Client: The target is the WIF domain of human tyrosine-protein kinase RYK, and the site consists mostly of strands and neighbouring loops.

Target sequence: LYLSEDEVRRLIGLDAELYYVRNDLISHYALSFSLLVPSETNFLHFTWHAKSKVEYKLGFQVDNVLAMDMPQVNISVQGEVPRTLSVFRVELSCTGKVDSEVMILMQLNLTVNSSKNFTVLNFKRRKMC

Starting antibody Fv: VH: EVQLVESGGGLVQPGGSLKLSCAASGFTFSDYSMNWVRQAPGKGLEWVARIQNKEFNYDTYYADSVKDRFTISRDDSKNTAYLQMNNLKTEDTAVYYCARLSLFYFENEQYWGQGTLVTVSS VL: QTVVTQEPSLTVSPGGTVTLTCGSSTGVAVDRYYTNWVQQKPGQAPRGLIGSAKNRISGTPARFSGSLLGGKAALTLSGVQPEDEAEYYCLLLLFNSGVFGGGTKLTVL

Modelled complex:
């Protein structure tokens, strides 16, 4: 799971990829970032794949429902992580009613073994609305 | 079998302090946020406070009615959540419930304790 | 300052159908929250019924159905049983807050 070079350049101005998970290793440092999403940026793109069968569940929260709608994705909010390199898109829509910085939480719940063992990845973003 | 067991309720005078405990079992306590919800006698439910898990830096949130007087905390090594209540008022008289609430649409589990009574009276 | 509005009381015959509603007073549509329905029988602890407006909590009977309609949340009971006599709370959740409605007292006659 990572942000592509184009996405990282658009958000923070660096020519680099930002990995949250690489070679089955979680980067807690990368997860600690609360990246700012400018008011003109209404979409985030995440790149992912799994080498084995991984099931996922994806959920969202925001801290100001007057300023922003609940985020939407262009994929099923649950399913199997693609076995080939794939991109999903998260839509961040401001309501236009209130100007505010909105904290967005995205939770990705991953199950590699069939039942009790799951990994939860939490992503924080600050969206300017 | 999931269980939430509240304790520490009792009678206290206005201006006093009390600390409630919520002992959890039957699930991985450190993976979940925890909540306190209260119910004054003959009244409805009122959400009081939430504490997030370690991955959300144990962030805390409070209802306006208790902000700056109540402090929620947790000890993941003891599977226990706490509510420190200071400067208690007669309107704080209620049954206090510990709850694990569903925050995300994919969560299909919700658990409540049986409650502990706090009476604030002169 | 969100206020959640529910019918104070409703009455239904056994086997009947009843719909409880949940609205917000702030002009914010209820679908911008994760909406929960909570049951409380007299002298008992609360029990979760529905999460995220439509999802039955584990152990919730199939006769309970949640929906969103016209900026409000709805809880529909089809084939009401005598044991469904209880108070029903709507709960609007965000990660940083929660607001309960005043509750609807359901009487089964």
């Amino acid at each position: 799971l990572y942000l592509s070079e184009d996405e990282v350049r658009r958000l923070i101005g660096l020519d680099a990829e930002l990995y949250y998970v690489r070679n089955d290793l979680i980067s807690h440092y990368a997860l600690s970032f609360s990246l700012l999403v400018p008011s003109e940026t209404n979409f985030l793109h995440f790149t992912w794949h799994a080498k084995s069968k991984v099931e996922y569940k994806l959920g969202f929260q925001v801290d100001n429902v007057l300023a922003m709608d609940m985020p939407q994705v262009n994929i099923s909010v649950q399913g199997e992580v693609p076995r080939t390199l794939s991109v999903f898109r998260v839509e961040l829509s401001c309501t236009g009613k209130v100007d505010s910085e909105v904290m967005i939480l995205m939770q990705l719940n991953l199950t590699v073994n069939s039942s009790k063992n799951f990994t939860v990845l939490n992503f924080k973003r600050r969206k300017m609305c | 079998e999931v269980q939430l067991v509240e304790s520490g309720g009792g009678l206290v005078q206005p201006g006093g302090s009390l600390k409630l405990s919520c002992a959890a079992s039957g699930f991985t306590f450190s993976d979940y946020s925890m909540n306190w919800v209260r119910q004054a006698p003959g009244k409805g439910l009122e959400w009081v406070a939430r504490i997030q898990n370690k991955e959300f830096n144990y962030d805390t949130y409070y209802a306006d009615s208790v902000k700056d007087r109540f402090t929620i905390s947790r000890d993941d090594s003891k599977n226990t959540a706490y509510l420190q209540m200071n400067n208690l008022k007669t309107e704080d008289t209620a049954v206090y419930y510990c709850a694990r609430l569903s925050l995300f649409y994919f969560e299909n589990e919700q658990y409540w304790g049986q409650g502990t009574l706090v009476t604030v009276s002169s | 300052q969100t206020v959640v509005t529910q019918e104070p009381s409703l009455t239904v015959s056994p086997g009947g159908t009843v719909t409880l509603t949940c609205g917000s007073s702030t002009g914010v549509a209820v679908d911008r929250y994760y909406t929960n329905w909570v049951q409380q029988k007299p002298g008992q602890a609360p029990r979760g019924l529905i999460g995220s407006a439509k999802n039955r909590i584990s152990g919730t009977p199939a006769r309970f159905s949640g929906s969103l309609l016209g900026g409000k949340a709805a809880l529909t009971l089809s084939g009401v049983q005598p044991e469904d006599e209880a108070e029903y709370y709507c709960l609007l959740l965000l990660f940083n807050s929660g607001v309960f409605g005043g509750g609807t007292k359901l009487t089964v006659l």

Consultant: Every structure and binding effect here is computed rather than measured. Numbering runs sequentially along each chain. Antibody residues are marked heavy or light; the others are the target's. Each mutant is compared with the parent sequence, the best design so far.

Client: What happens with heavy N to W at position 57 plus heavy F to T at position 106?

Consultant: Heavy N57 in CDR-H2 grazes K124, while heavy F106 in CDR-H3 lies against K57, L58, G59 and Q107. Predicted affinity falls sharply. The mutant cannot be placed reliably on the target. Lost aromatic packing is a plausible cause, but the bulky tryptophan could also contribute.

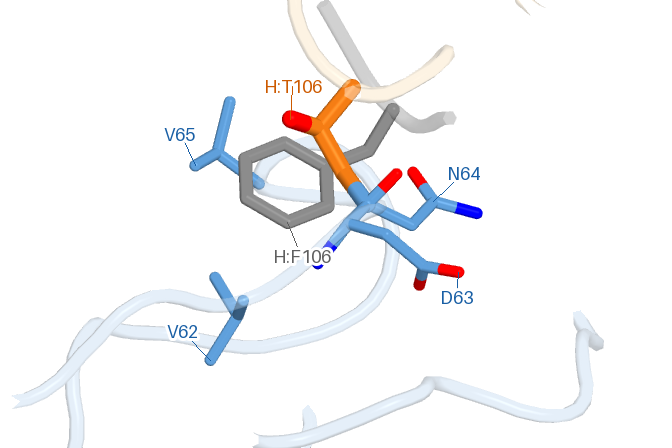
Heavy F to T at position 106 near target V62 to V65, with the old binder overlaid on the new pose (old side chain gray, new orange, target residues blue). Only one of the repeated predictions is pictured each time, with dashes for its possible hydrogen bonds; the discussion ignores those that don't recur across predictions.

Client: And heavy F to E at position 56?

Consultant: This CDR-H2 ring rests on L105, N122 and K124. Predicted affinity stays about level. Glutamate gives up L105 but hydrogen-bonds to N122 and forms a salt bridge with K124, while heavy E55 loses its bond to N122. The polar gains may offset the losses.

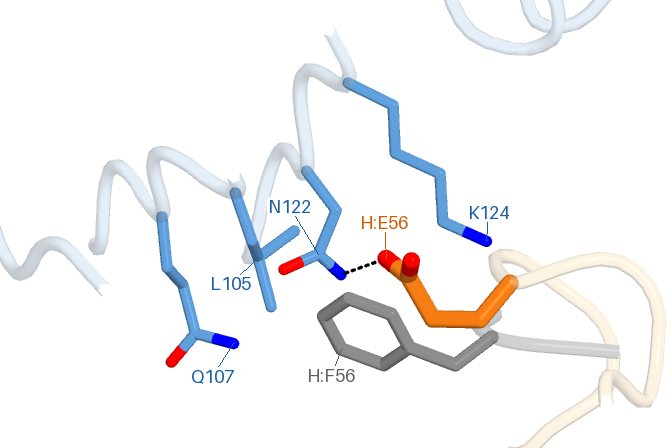
Heavy F to E at position 56, with target L105, Q107, N122 and K124.

Client: What about light L to T at position 93?

Consultant: Light L93 in CDR-L3 only brushes Q61. The calculation favors neither version. Threonine is just as peripheral, which probably explains the tolerance.

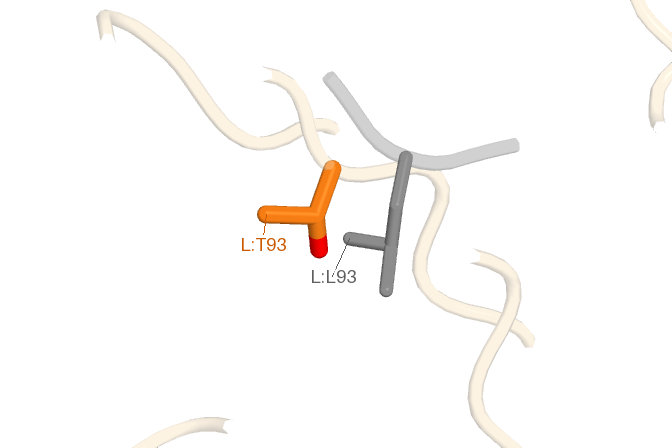
Close-up of light L to T at position 93.

Client: How does heavy F to T at position 104 fare?

Consultant: This CDR-H3 phenylalanine covers G59, F60, Q61 and Q107. The mutant is a far poorer predicted binder, with no dependable placement. Glycine leaves a strand's backbone exposed to a flat ring, and threonine is probably too small to cover that surface.

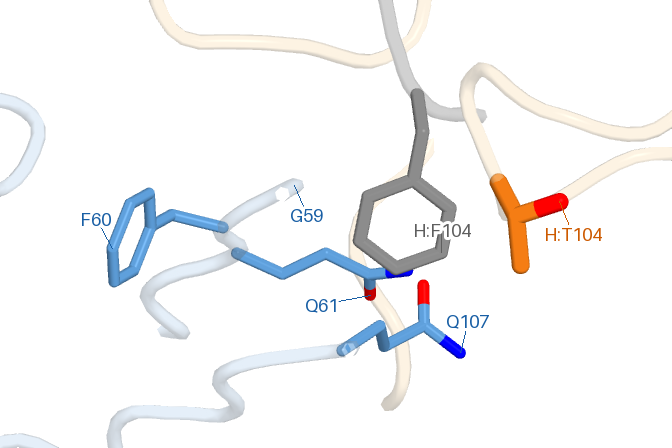
Heavy F to T at position 104, with target G59, F60, Q61 and Q107.

Client: Suppose heavy E to F at position 55 accompanies light F to A at position 95?

Consultant: Heavy E55 in CDR-H2 hydrogen-bonds to N122. Light F95 in CDR-L3 contacts Q61, V62, D63, M103 and L105. Predicted affinity hardly changes. The antibody shifts: heavy F55 meets L105, N122 and K124, light A95 touches only D63, and heavy D31, Y32 and Q52 gain hydrogen bonds. These contacts may compensate for the missing light-chain ring.

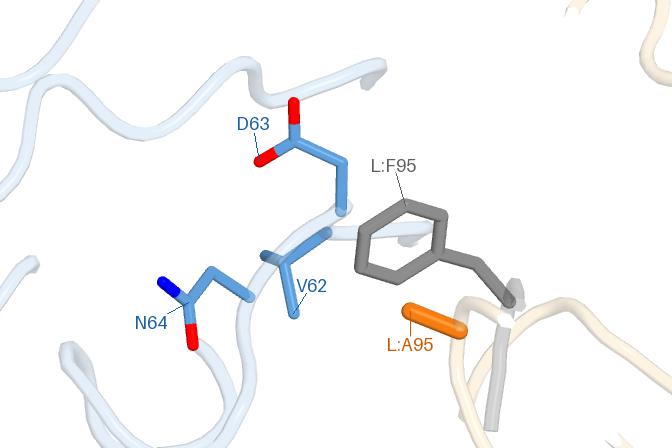
Light F to A at position 95 near target V62, D63 and N64, with the old binder overlaid on the new pose.

Client: What does heavy F to L at position 56 do?

Consultant: The parent sequence still has phenylalanine against L105, N122 and K124. The mutant is expected to be a stronger binder and becomes the parent sequence. Leucine touches the same residues, so the ring appears unnecessary, and a smaller hydrophobic side chain may fit more comfortably.

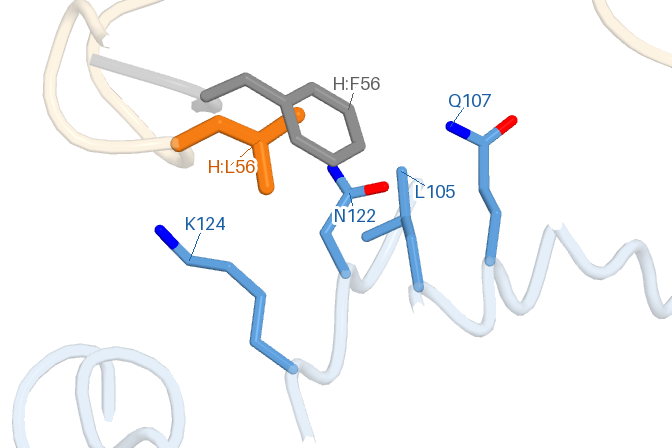
Heavy F to L at position 56, with target L105, Q107, N122 and K124.

Client: And light V to M at position 30?

Consultant: Light V30 in CDR-L1 has no lasting contact with the target. Predicted affinity rises, and the mutation is carried forward. Methionine also stays off the target, and nearby light R32 loses its hold on V65, so the contacts do not explain the gain.

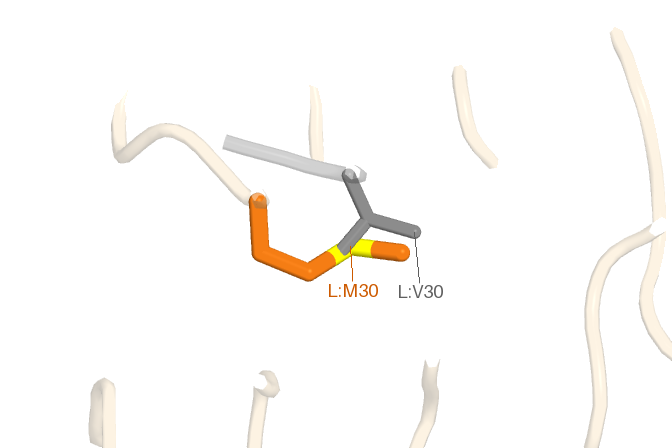
Close-up of light V to M at position 30.

Client: What about heavy E to D at position 55 with light D to I at position 31?

Consultant: Heavy E55 hydrogen-bonds to the side chain and backbone of N122; light D31 in CDR-L1 has no regular target partner. Predicted affinity is essentially unchanged, and the parent sequence stays. The shorter aspartate engages H28, L31 and S32 instead, and isoleucine remains uninvolved. Light L94 and F95 lose some packing, perhaps cancelling any benefit.

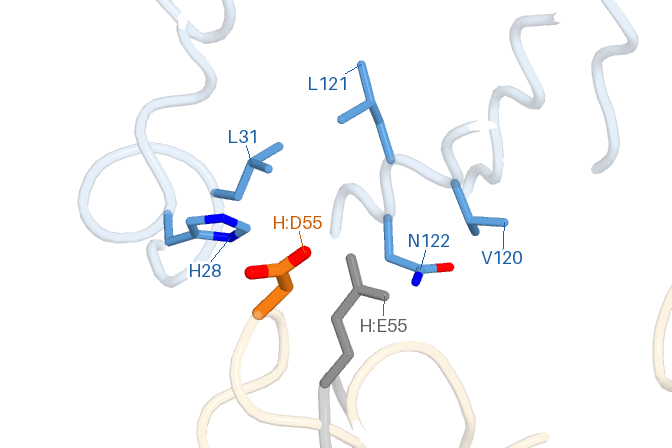
Heavy E to D at position 55, with target H28, L31, V120, L121 and N122.

Client: How about heavy Q to E at position 110 with light A to E at position 29?

Consultant: Neither original residue, in CDR-H3 and CDR-L1 respectively, touches the target consistently. The pair is favored by the calculation, and both join the parent sequence. The glutamates make no persistent contact either, but light Y34 gains packing against V65 and the light L93 backbone bonds to Q61. The effect may be indirect or electrostatic, and cannot be assigned to either mutation alone.

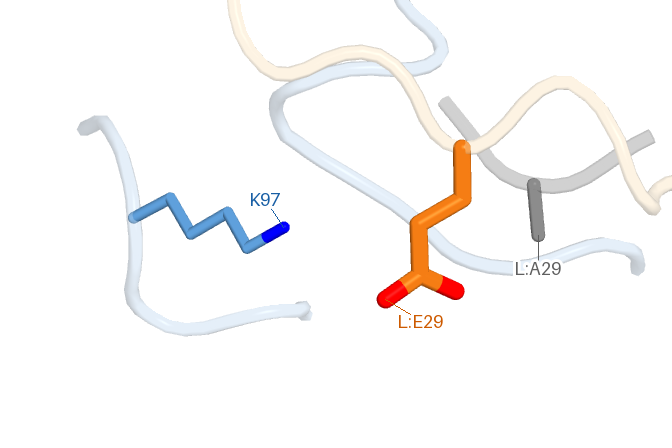
Light A to E at position 29, with target K97.

Client: What follows from light A to T at position 53?

Consultant: This CDR-L2 alanine sits outside the contact surface. Predicted affinity decreases. Threonine gains no partner, while contacts elsewhere rearrange, with light Y33 leaving M70 and light Y34 leaving V65. No direct cause is evident.

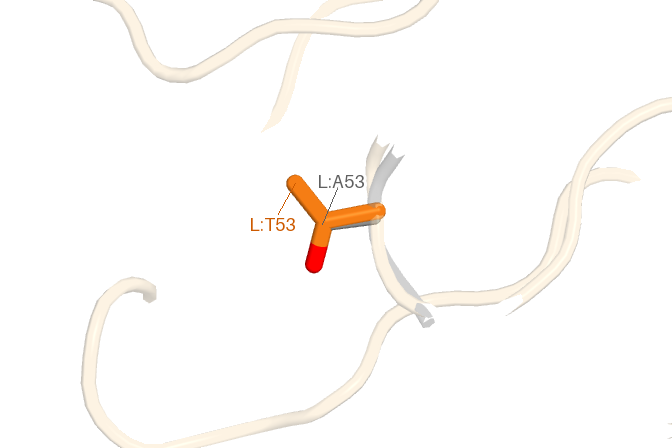
Close-up of light A to T at position 53.

Client: And light Y to M at position 34 together with light L to Q at position 94?

Consultant: Light Y34 in CDR-L1 lies against Q61, V65 and M70, and light L94 in CDR-L3 also meets V65. This mutant is expected to be a weaker binder. Methionine retains only Q61, and glutamine hydrogen-bonds to the V62 backbone. Uncovering hydrophobic V65 and M70 probably costs more than that bond returns, though each mutation's share is unknown.

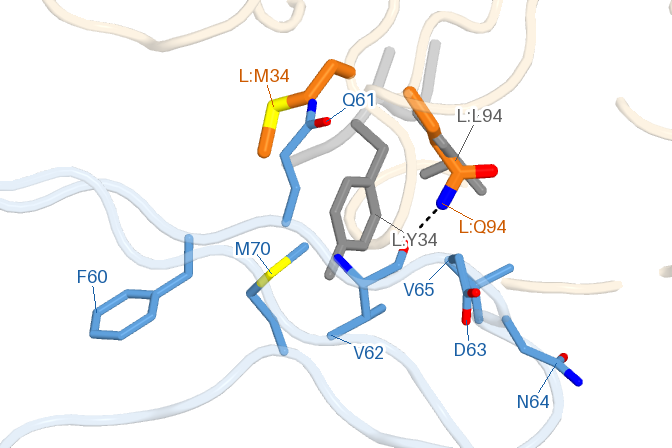
Light Y to M at position 34 and L to Q at position 94, with target F60 to V65 and M70.

Client: What happens with light R to K at position 32?

Consultant: This CDR-L1 arginine forms a salt bridge with D69. The mutant is a comparable predicted binder, so arginine stays. Lysine preserves the bridge, suggesting that either positive side chain serves.

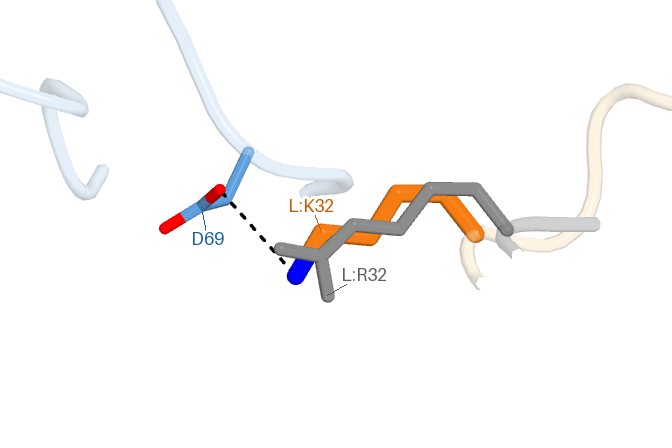
Light R to K at position 32, with target D69.

Client: And heavy D to G at position 59?

Consultant: Heavy D59 in CDR-H2 pairs with the positive charge of K124. Predicted affinity falls slightly. Glycine loses that salt bridge, which seems to make a modest contribution.

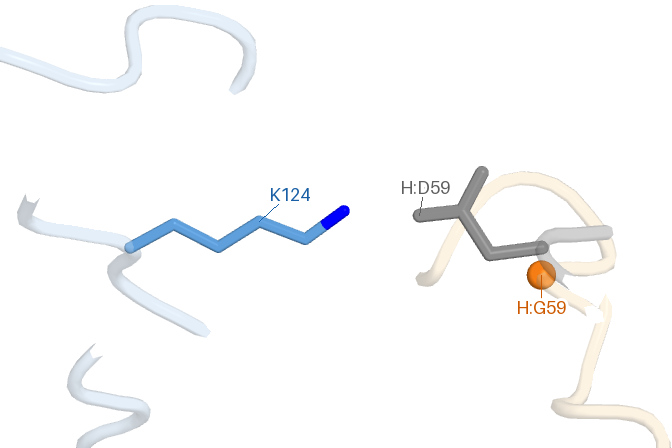
Heavy D to G at position 59, with target K124.

Client: How does heavy Y to R at position 105 fare?

Consultant: This CDR-H3 tyrosine leans on V77 and hydrogen-bonds to the backbones of L58 and V77. The mutation is slightly disfavored by the calculation. Arginine merely skims V77 and makes neither bond, so tyrosine's rigid ring and hydroxyl probably suit the spot better.

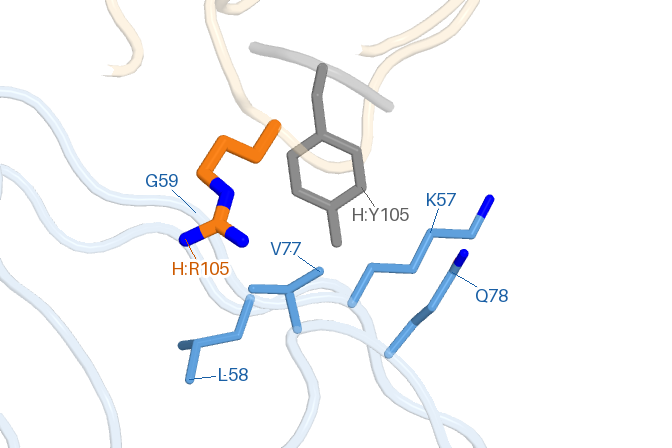
Heavy Y to R at position 105, with target K57, L58, G59, V77 and Q78.

Client: What about heavy F to S at position 106?

Consultant: The ring now spans K57, L58, G59, Q107 and N109. Predicted affinity decreases greatly. Serine touches K57 and hydrogen-bonds to Q107 but loses the rest, and heavy Y105 loses its bond to V77. A small polar residue apparently cannot replace broad packing, consistent with the earlier mutant carrying threonine here.

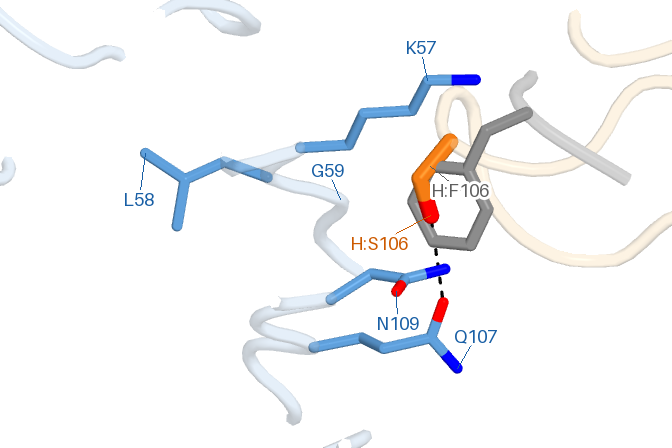
Heavy F to S at position 106, with target K57, L58, G59, Q107 and N109.

Client: Which design is best overall?

Consultant: The one combining heavy F to L at position 56, heavy Q to E at position 110, light A to E at position 29 and light V to M at position 30. It is a far better predicted binder than the starting antibody, with moderate confidence in its modelled interface.

Final sequence: VH: EVQLVESGGGLVQPGGSLKLSCAASGFTFSDYSMNWVRQAPGKGLEWVARIQNKELNYDTYYADSVKDRFTISRDDSKNTAYLQMNNLKTEDTAVYYCARLSLFYFENEEYWGQGTLVTVSS VL: QTVVTQEPSLTVSPGGTVTLTCGSSTGVEMDRYYTNWVQQKPGQAPRGLIGSAKNRISGTPARFSGSLLGGKAALTLSGVQPEDEAEYYCLLLLFNSGVFGGGTKLTVL

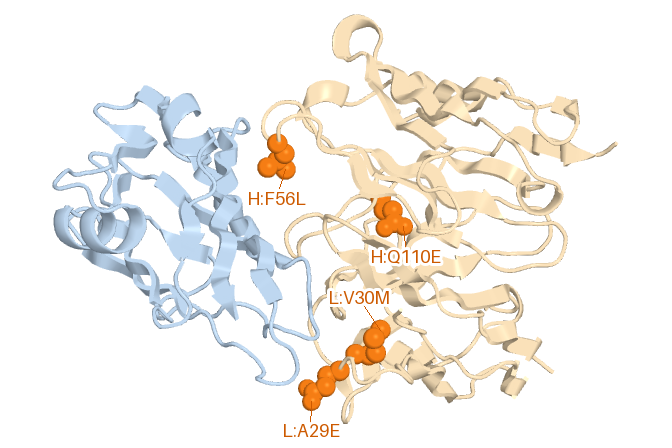
The final complex, with the target pale blue, the antibody pale orange and the mutated side chains as orange spheres.

Client: What does this target want from a binder?

Consultant: The predictions chiefly favor aromatic rings at heavy 104 and 106, covering the strands around target G59 and Q107. Tyrosine at heavy 105 and aspartate at heavy 59 add smaller benefits, and leucine is preferred to phenylalanine or glutamate at heavy 56.

On the light chain, they favor keeping Y34 and L94 together against the target's V65 and M70 patch, and accept arginine or lysine at 32 opposite target D69. Light M30 and the pairing of light E29 with heavy E110 also help, for reasons that remain unclear.

Above all, the calculations argue against small polar residues at heavy 104 or 106. They also disfavor threonine at light 53, and trading the hydrophobic cover over target V65 for a polar contact.